Binder substitutions against a QdtA cupin domain protein

The target is the sugar 3,4-ketoisomerase QdtA cupin domain-containing protein from the Parcubacteria group.

Target sequence: MPMYPTVDTVVEFHARGPWKTKSGGELSVAFALPIEIIMSHYFNYVANELARVPEDIRGLRMYISRGFKKGSIGGTEFHRVREEFVFGLEGRLRWWCDDVYGNRKEWILKPGFGLWMHPYILHSYEVLEENSGLIVIANTLFNPENPATHDTYSQEEFSELRLSLTRCAEEKL

Starting minibinder: SDNPKHGELIEKDLKKLKDGSFRLKITFTDLDTGEELARIEVIYRIEDGKITVIKETKSPVDEEKLKELEAILAAFLN

In silico complex, binder last:
């Protein structure tokens, strides 16, 4: 296995449904994973890794972000600990990821589609439709009042990581 | 990502506390102005499959947005 994840480790989810319900509504299933995998990644993983995660960001975070302006660019960032599931809520976003090895993959994030991204995956998006929105589930919280605990890193920091891996490989010759 | 730049952000943070209780924090933020428009914080325990609310705090700036968060809380506690 490579030392860091590649873009091929990004997991795609396709919702199943919708189905009509007896109450007159609809049911769609965004993803279904074995409970052991969920517990390993969110509960048992969190329990084992929280010794390295500052106390004030230990937890589960889910958010809805909506009302996006067409043409906006967002993200261009990566995390060192945080895992994120992102799902299309409304409209469409162009979503792309880069890994530290220089590979890139691109998707359209829209209702019924989602991605699971691991740490060290640089992710960016462009809003393709007015009033687009997304849902995110993350295995760390975010405390804007304590910058020392922020787990979001810039493209410049990603480029520095890439360069350090190149230098390390050259020195082992 | 934790840095959306535009629109509305509805955020739900769940943390298990050391005493076995849980803190749920729900916020509504207008990202275009940077203003938090509503917040609800709840501390609760699960005992015998039942949720018992220990503490609840509400910080309304916008009553309509607070009502939206109250609906989210009600669905969560149900």
């Amino acid at each position: 296995m490579p030392m860091y994840p590649t873009v091929d480790t990004v997991v795609e989810f396709h919702a199943r449904g919708p189905w009509k319900t007896k109450s007159g509504g609809e049911l769609s299933v965004a993803f279904a994973l074995p409970i052991e995998i969920i517990m390993s990644h969110y509960f048992n993983y969190v329990a084992n890794e929280l010794a390295r995660v500052p106390e004030d960001i230990r937890g589960l975070r889910m958010y809805i972000s909506r009302g996006f302006k067409k043409g906006s660019i967002g993200g261009t960032e990566f995390h060192r600990v945080r895992e994120e599931f992102v799902f299309g809520l409304e409209g469409r976003l162009r979503w792309w990821c880069d890994d530290v090895y220089g590979n890139r993959k691109e998707w359209i994030l829209k209702p019924g589609f989602g991605l699971w991204m691991h740490p060290y995956i640089l992710h960016s998006y462009e809003v393709l439709e007015e009033n687009s929105g997304l849902i995110v589930i993350a295995n760390t919280l975010f405390n804007p009042e304590n910058p020392a605990t922020h787990d979001t890193y810039s493209q410049e920091e990603f480029s520095e990581l890439r360069l350090s891996l190149t230098r390390c490989a050259e020195e082992k010759l | 990502s934790d840095n959306p730049k535009h629109g509305e952000l509805i955020e739900k943070d769940l943390k298990k506390l050391k005493d076995g209780s849980f803190r749920l924090k729900i916020t509504f933020t207008d990202l275009d102005t940077g203003e938090e428009l509503a917040r609800i914080e709840v501390i609760y325990r699960i005992e015998d499959g039942k949720i018992t609310v220990i503490k609840e705090t509400k910080s309304p700036v916008d009553e309509e947005k607070l009502k939206e968060l109250e609906a989210i809380l009600a669905a969560f506690l149900n």

Every structure and binding effect here is a computer prediction, not a measurement.

1. I10→W and K15→Y, both in the binder's first strand, give a mutant inferior to the start by the score. Originally, I10 pairs backbones with the target's I64, while K15 forms a salt bridge with target E55 and hydrogen-bonds to nearby backbone. Tyrosine cannot supply that charge, but with no reliable pose, the cause stays uncertain.

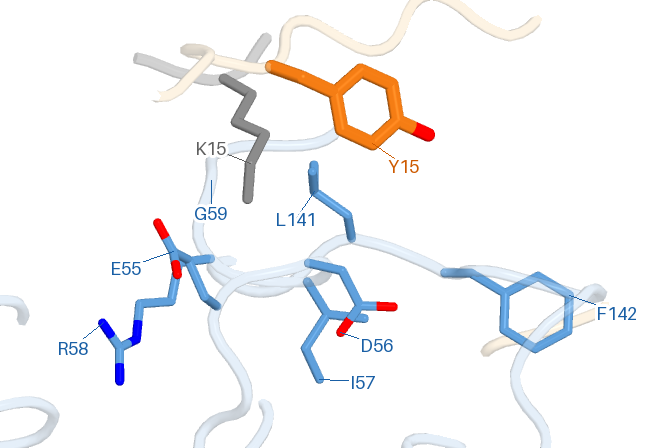
K15→Y near target E55, R58 and L141, with the old side chain gray, the new one orange and target residues blue. Throughout, dashed lines are the polar contacts of just the one model drawn; a bond that most other predictions lack is treated as absent in the text.

2. Next come E8→D and L9→D in the same strand, and the score rates them inferior. E8 has a salt bridge to the target's R66, and L9 rests against target Y63. The mutant cannot be placed confidently; a shorter reach or a charge replacing hydrophobic contact could be responsible.

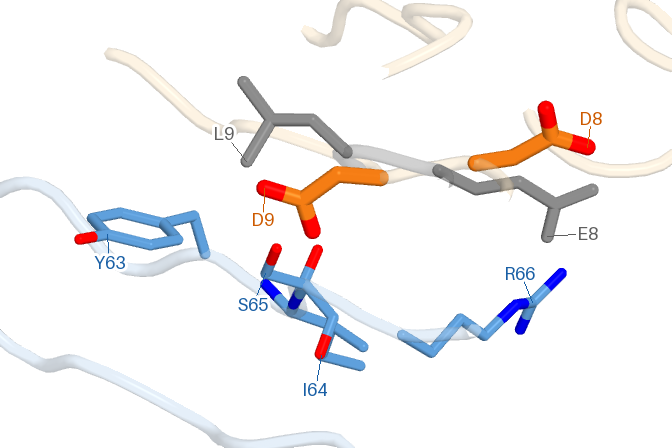
E8→D and L9→D, overlaid on the earlier pose, near target Y63 and R66.

3. With N3→F in the N-terminal loop and D13→Q in the first strand, the mutant scores as superior and becomes the incumbent. Position 3, previously without a steady partner, now meets the target's F142. Q13 keeps aspartate's contact with target L141, adds R61 and F142, and hydrogen-bonds to the F142 backbone. The longer, neutral amide plausibly suits this partly hydrophobic patch, though either substitution may drive the gain.

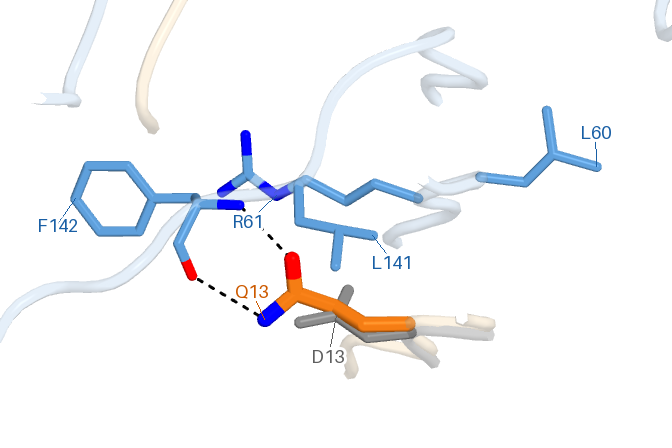
D13→Q beside target R61, L141 and F142.

4. The strand pair L14→K and K15→H is inferior by the score. In the incumbent, L14 pairs backbones with target L60, and K15 hydrogen-bonds to the backbone of target E55 and R58. Shorter histidine might miss those bonds, but no dependable pose emerges to check.

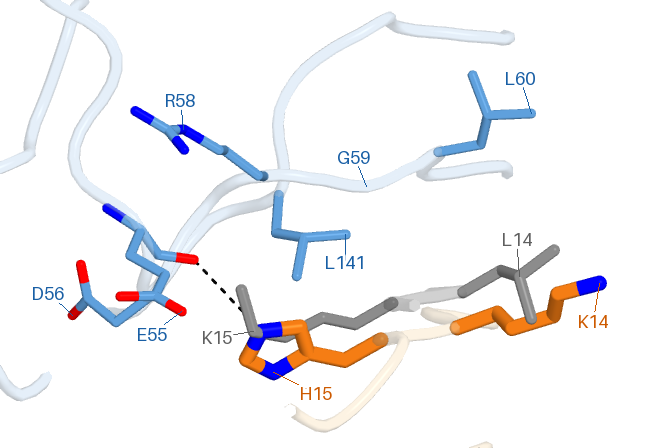
L14→K and K15→H near target E55, R58 and L60.

5. Combining P4→T in the loop with E8→Y in the strand yields a far inferior score. P4 had been lying against the target's S65 and F68, with E8 bridging to R66. The new pose is uncertain, and either losing proline's rigidity or losing glutamate's charge could matter.

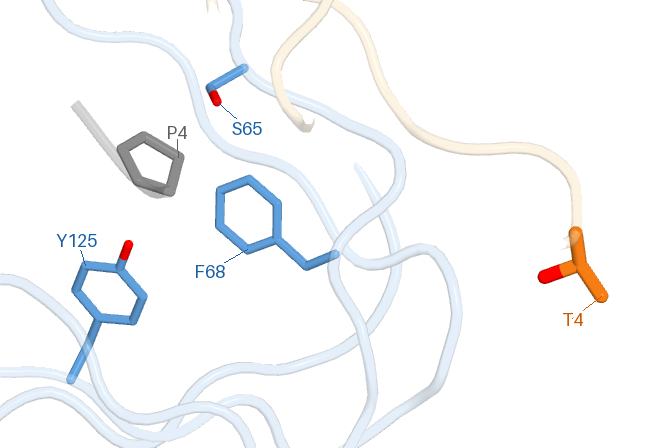
P4→T, superimposed on the earlier pose, near target S65, F68 and Y125.

6. E68→Y, in the binder's helix, scores about level with the incumbent, which stays. Tyrosine finds no steady partner, and the salt bridges from binder E68 and E8 to target R66 both disappear. They appear dispensable.

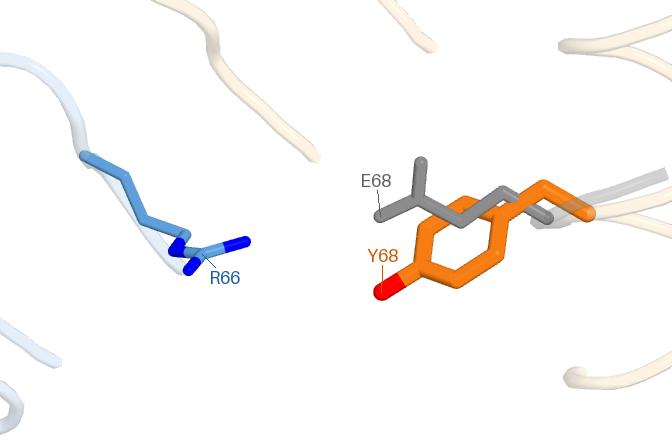
E68→Y near target R66.

7. The score puts H6→R, E8→D and F28→L, taken together, in an inferior position. H6 in the loop and F28 in the second strand only graze target F68 and R66, respectively, while E8 bridges to R66. Lacking a trustworthy mutant pose, the contacts cannot explain the drop.

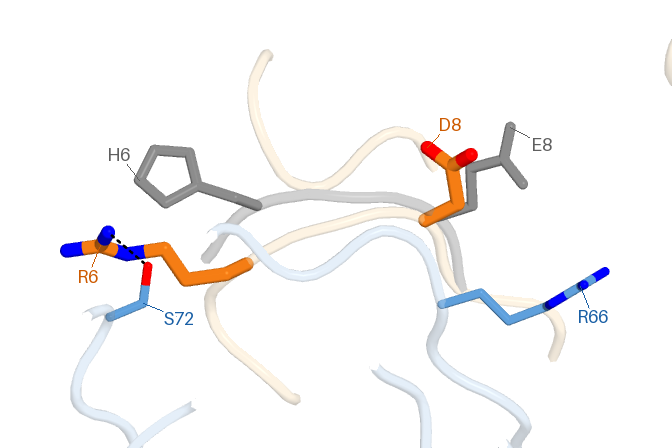
H6→R and E8→D near target R66 and S72.

8. E11→D, a single substitution in the first strand, proves superior by the score and is carried forward. Like glutamate, aspartate lies against the target's R61 and Y63 and forms a salt bridge with R61. The binder's loop shifts: P4 trades target S65 for Y125, H6 meets K69, F3 leaves F142, and D2 loses its bridge to R82. A shorter acid may seat the strand better, though its unchanged contacts do not show why.

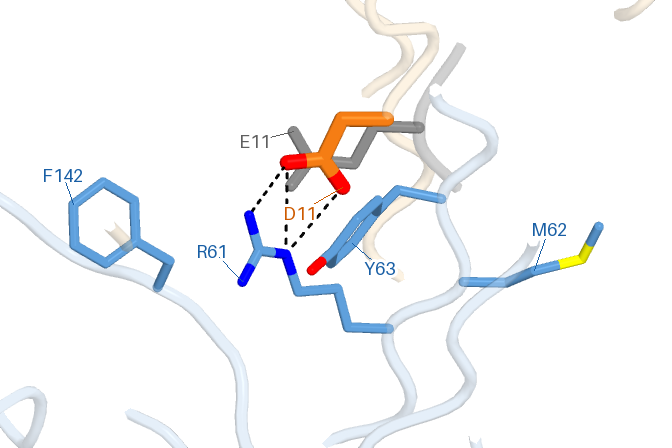
E11→D beside target R61 and Y63.

9. Changing the neighbors D11→L and K12→H leaves the mutant far inferior by the score. Leucine still touches target R61 and Y63 but cannot form the salt bridge. Histidine keeps the backbone pairing with target M62 and adds packing and a hydrogen bond there. The missing acid is a plausible cause, although it is not isolated.

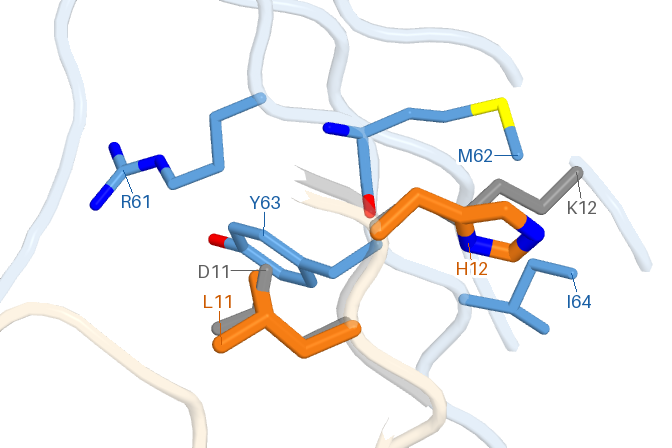
D11→L and K12→H near target R61, M62 and Y63, with the old binder fitted onto the new pose.

10. On its own, P4→A scores as far inferior. Proline nestles against the target's F68 and Y125, whereas alanine merely brushes S65 and Y125. New salt bridges from binder D2 to target R61 and R82 do not compensate. The ring probably both fills this aromatic site and stiffens the loop, which would also fit the threonine in mutant 5.

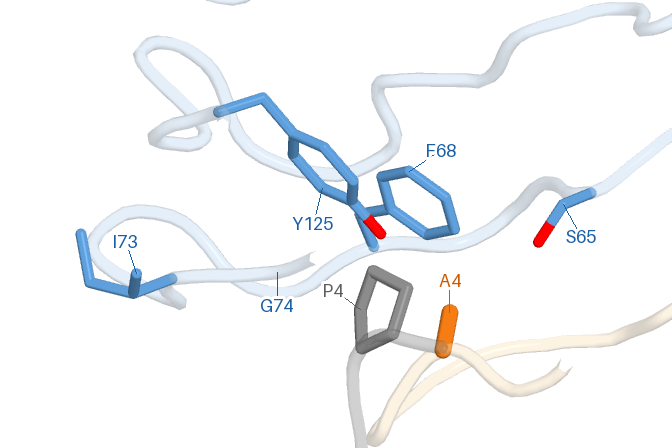
P4→A near target S65, F68 and Y125.

11. K15→Y returns, now alone, and by the score it is far inferior. Tyrosine retains the contact with target L141 but gives up the E55 salt bridge and the hydrogen bonds to the E55 and R58 backbone. This site seems to need lysine's long, charged arm, consistent with mutants 1 and 4.

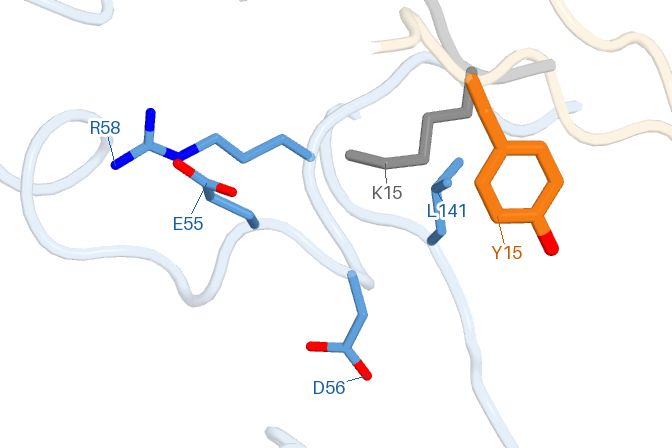
K15→Y near target E55, R58 and L141.

12. H6→G in the loop plus K12→M in the strand earns a superior score, making this the incumbent. Histidine had leaned on target K69; glycine only skims G67, F68 and K69. Methionine preserves the backbone pairing with target M62. Meanwhile, binder P4 gains target I73 and V127 and F3 gains S65, though E8 loses its salt bridge. Glycine may let the loop settle closer, but methionine's share is unknown.

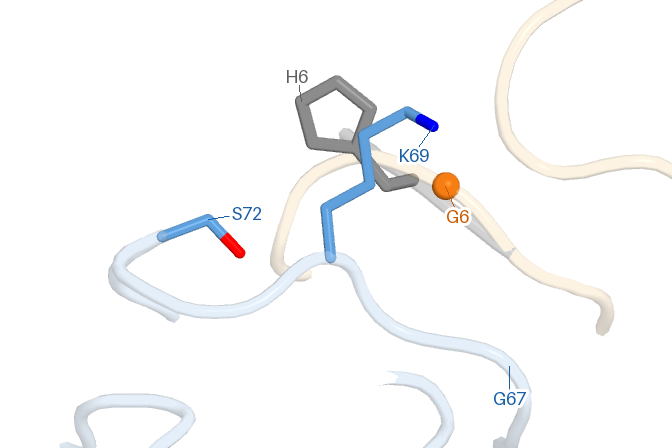
H6→G near target G67, K69 and S72.

13. D2→N, L9→M and E36→Q together come out superior by the score, and all are kept. In the loop, N2 retains the backbone pairing with target G75, adds packing and another hydrogen bond there, and bonds through its backbone to E77. A neutral amide plausibly suits that acidic neighbor. M9 covers target Y63 as leucine did, and position 36, in the third strand, still has no steady partner. Binder F3 and L31 also reach target F68. No single substitution can take the credit.

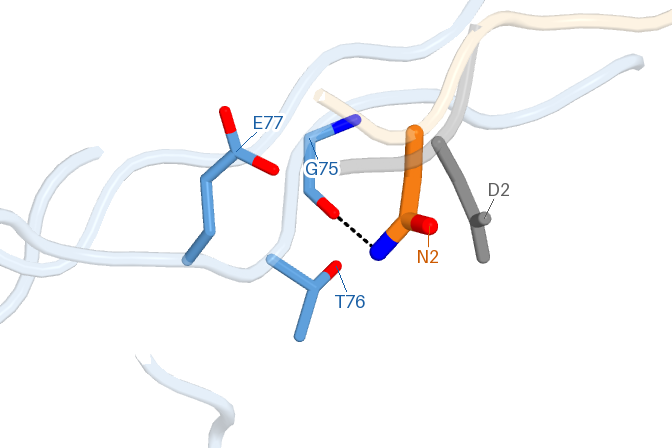
D2→N beside target G75, T76 and E77.

14. For S1→K, M12→Y and Q13→F, the score is far inferior. The terminal lysine replaces a hydrogen bond to target E77 with salt bridges to E77 and E84, and Y12 adds packing against M62. However, F13 cannot make glutamine's hydrogen bond to the target's F142 backbone, and binder F3 leaves target S65 and F68. These losses may outweigh the additions.

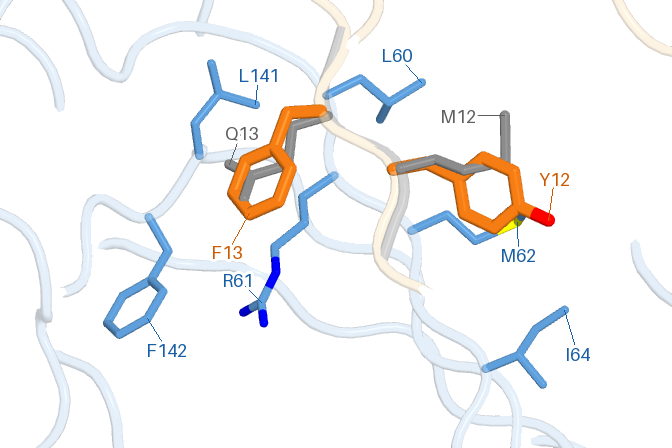
M12→Y and Q13→F near target R61, M62, L141 and F142.

15. S1→N, I10→L and L31→Q produce a mutant that scores far inferior to the incumbent. N1 drops the hydrogen bond to target E77, while L10 keeps its backbone pairing with I64 and adds packing. Loop residue 31 swaps hydrophobic contact with target F68 for a hydrogen bond to S65, and binder F3 loses both residues. Uncovering F68 may contribute.

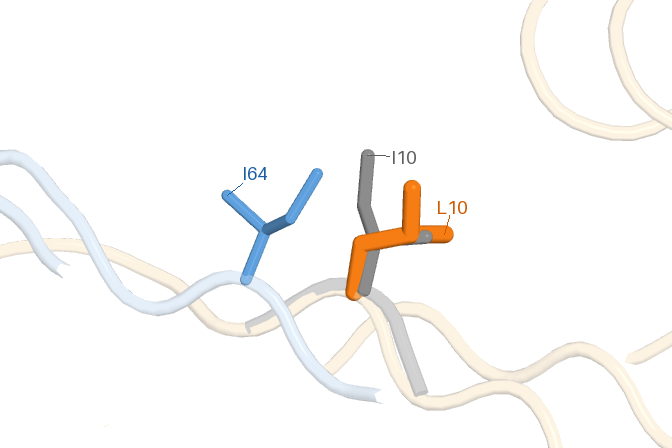
I10→L beside target I64.

16. E8→Y by itself is roughly equal by the score, so E8 stays. Tyrosine maintains the backbone pairing and packing with target R66 and adds a hydrogen bond. Binder F3 and L31 both lose target F68, so that loss alone probably does not explain mutants 14 and 15. The result also points toward P4→T in mutant 5, albeit in a different background.

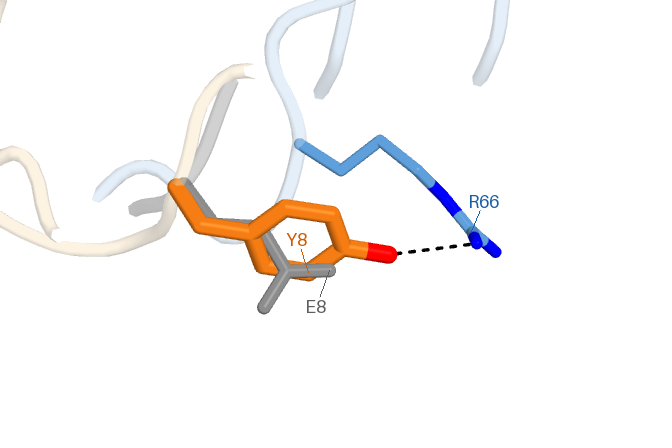
E8→Y beside target R66.

17. With D11→F, R23→V and L31→F, the score ranks the mutant far inferior. F11 lies against target R61 and Y63 without the salt bridge. V23, in the second strand, loses a faint contact with target L141, and F31 leaves F68 to graze S65. Binder K15 also loses its hydrogen bond to the target's E55 backbone. As in mutant 9, removing the acid is a suspect among several changes.

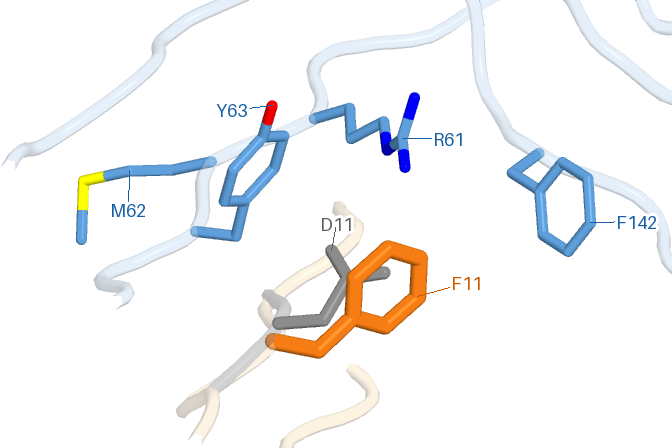
D11→F near target R61 and Y63.

The best design is mutant 13, far superior to the start by the score and with a confidently predicted interface. It carries D2→N, N3→F, H6→G, L9→M, E11→D, K12→M, D13→Q and E36→Q.

Final sequence: SNFPKGGEMIDMQLKKLKDGSFRLKITFTDLDTGEQLARIEVIYRIEDGKITVIKETKSPVDEEKLKELEAILAAFLN

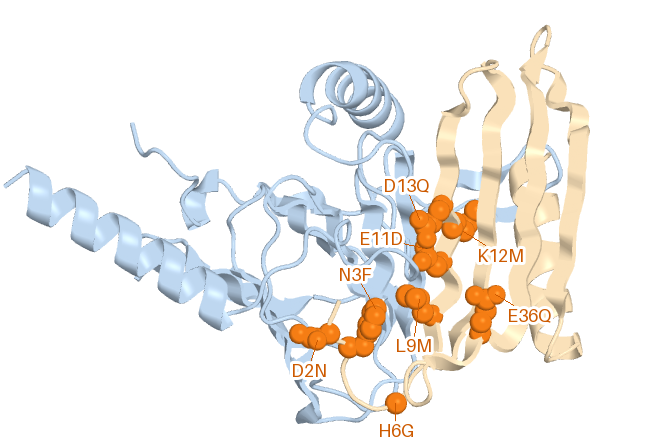
The final complex, with the target pale blue, the binder pale orange and side chains changed from the start as orange spheres.

The predictions favor a binder strand whose positions 8, 10, 12 and 14 pair backbones with the target's R66, I64, M62 and L60. The clearest side-chain preferences are proline at 4, against target F68, I73, Y125 and V127; a short acid at 11, facing R61; and lysine at 15, reaching E55.

Combined substitutions give weaker support to a neutral amide at 2, phenylalanine at 3, glycine at 6, methionine at 9 and 12, and glutamine at 13 for the target's F142 backbone. Salt bridges to target R66 look optional. Avoid shrinking P4 or replacing K15 with an aromatic, and be wary of hydrophobic residues at 11: in these models, new contacts elsewhere do not make up for such changes.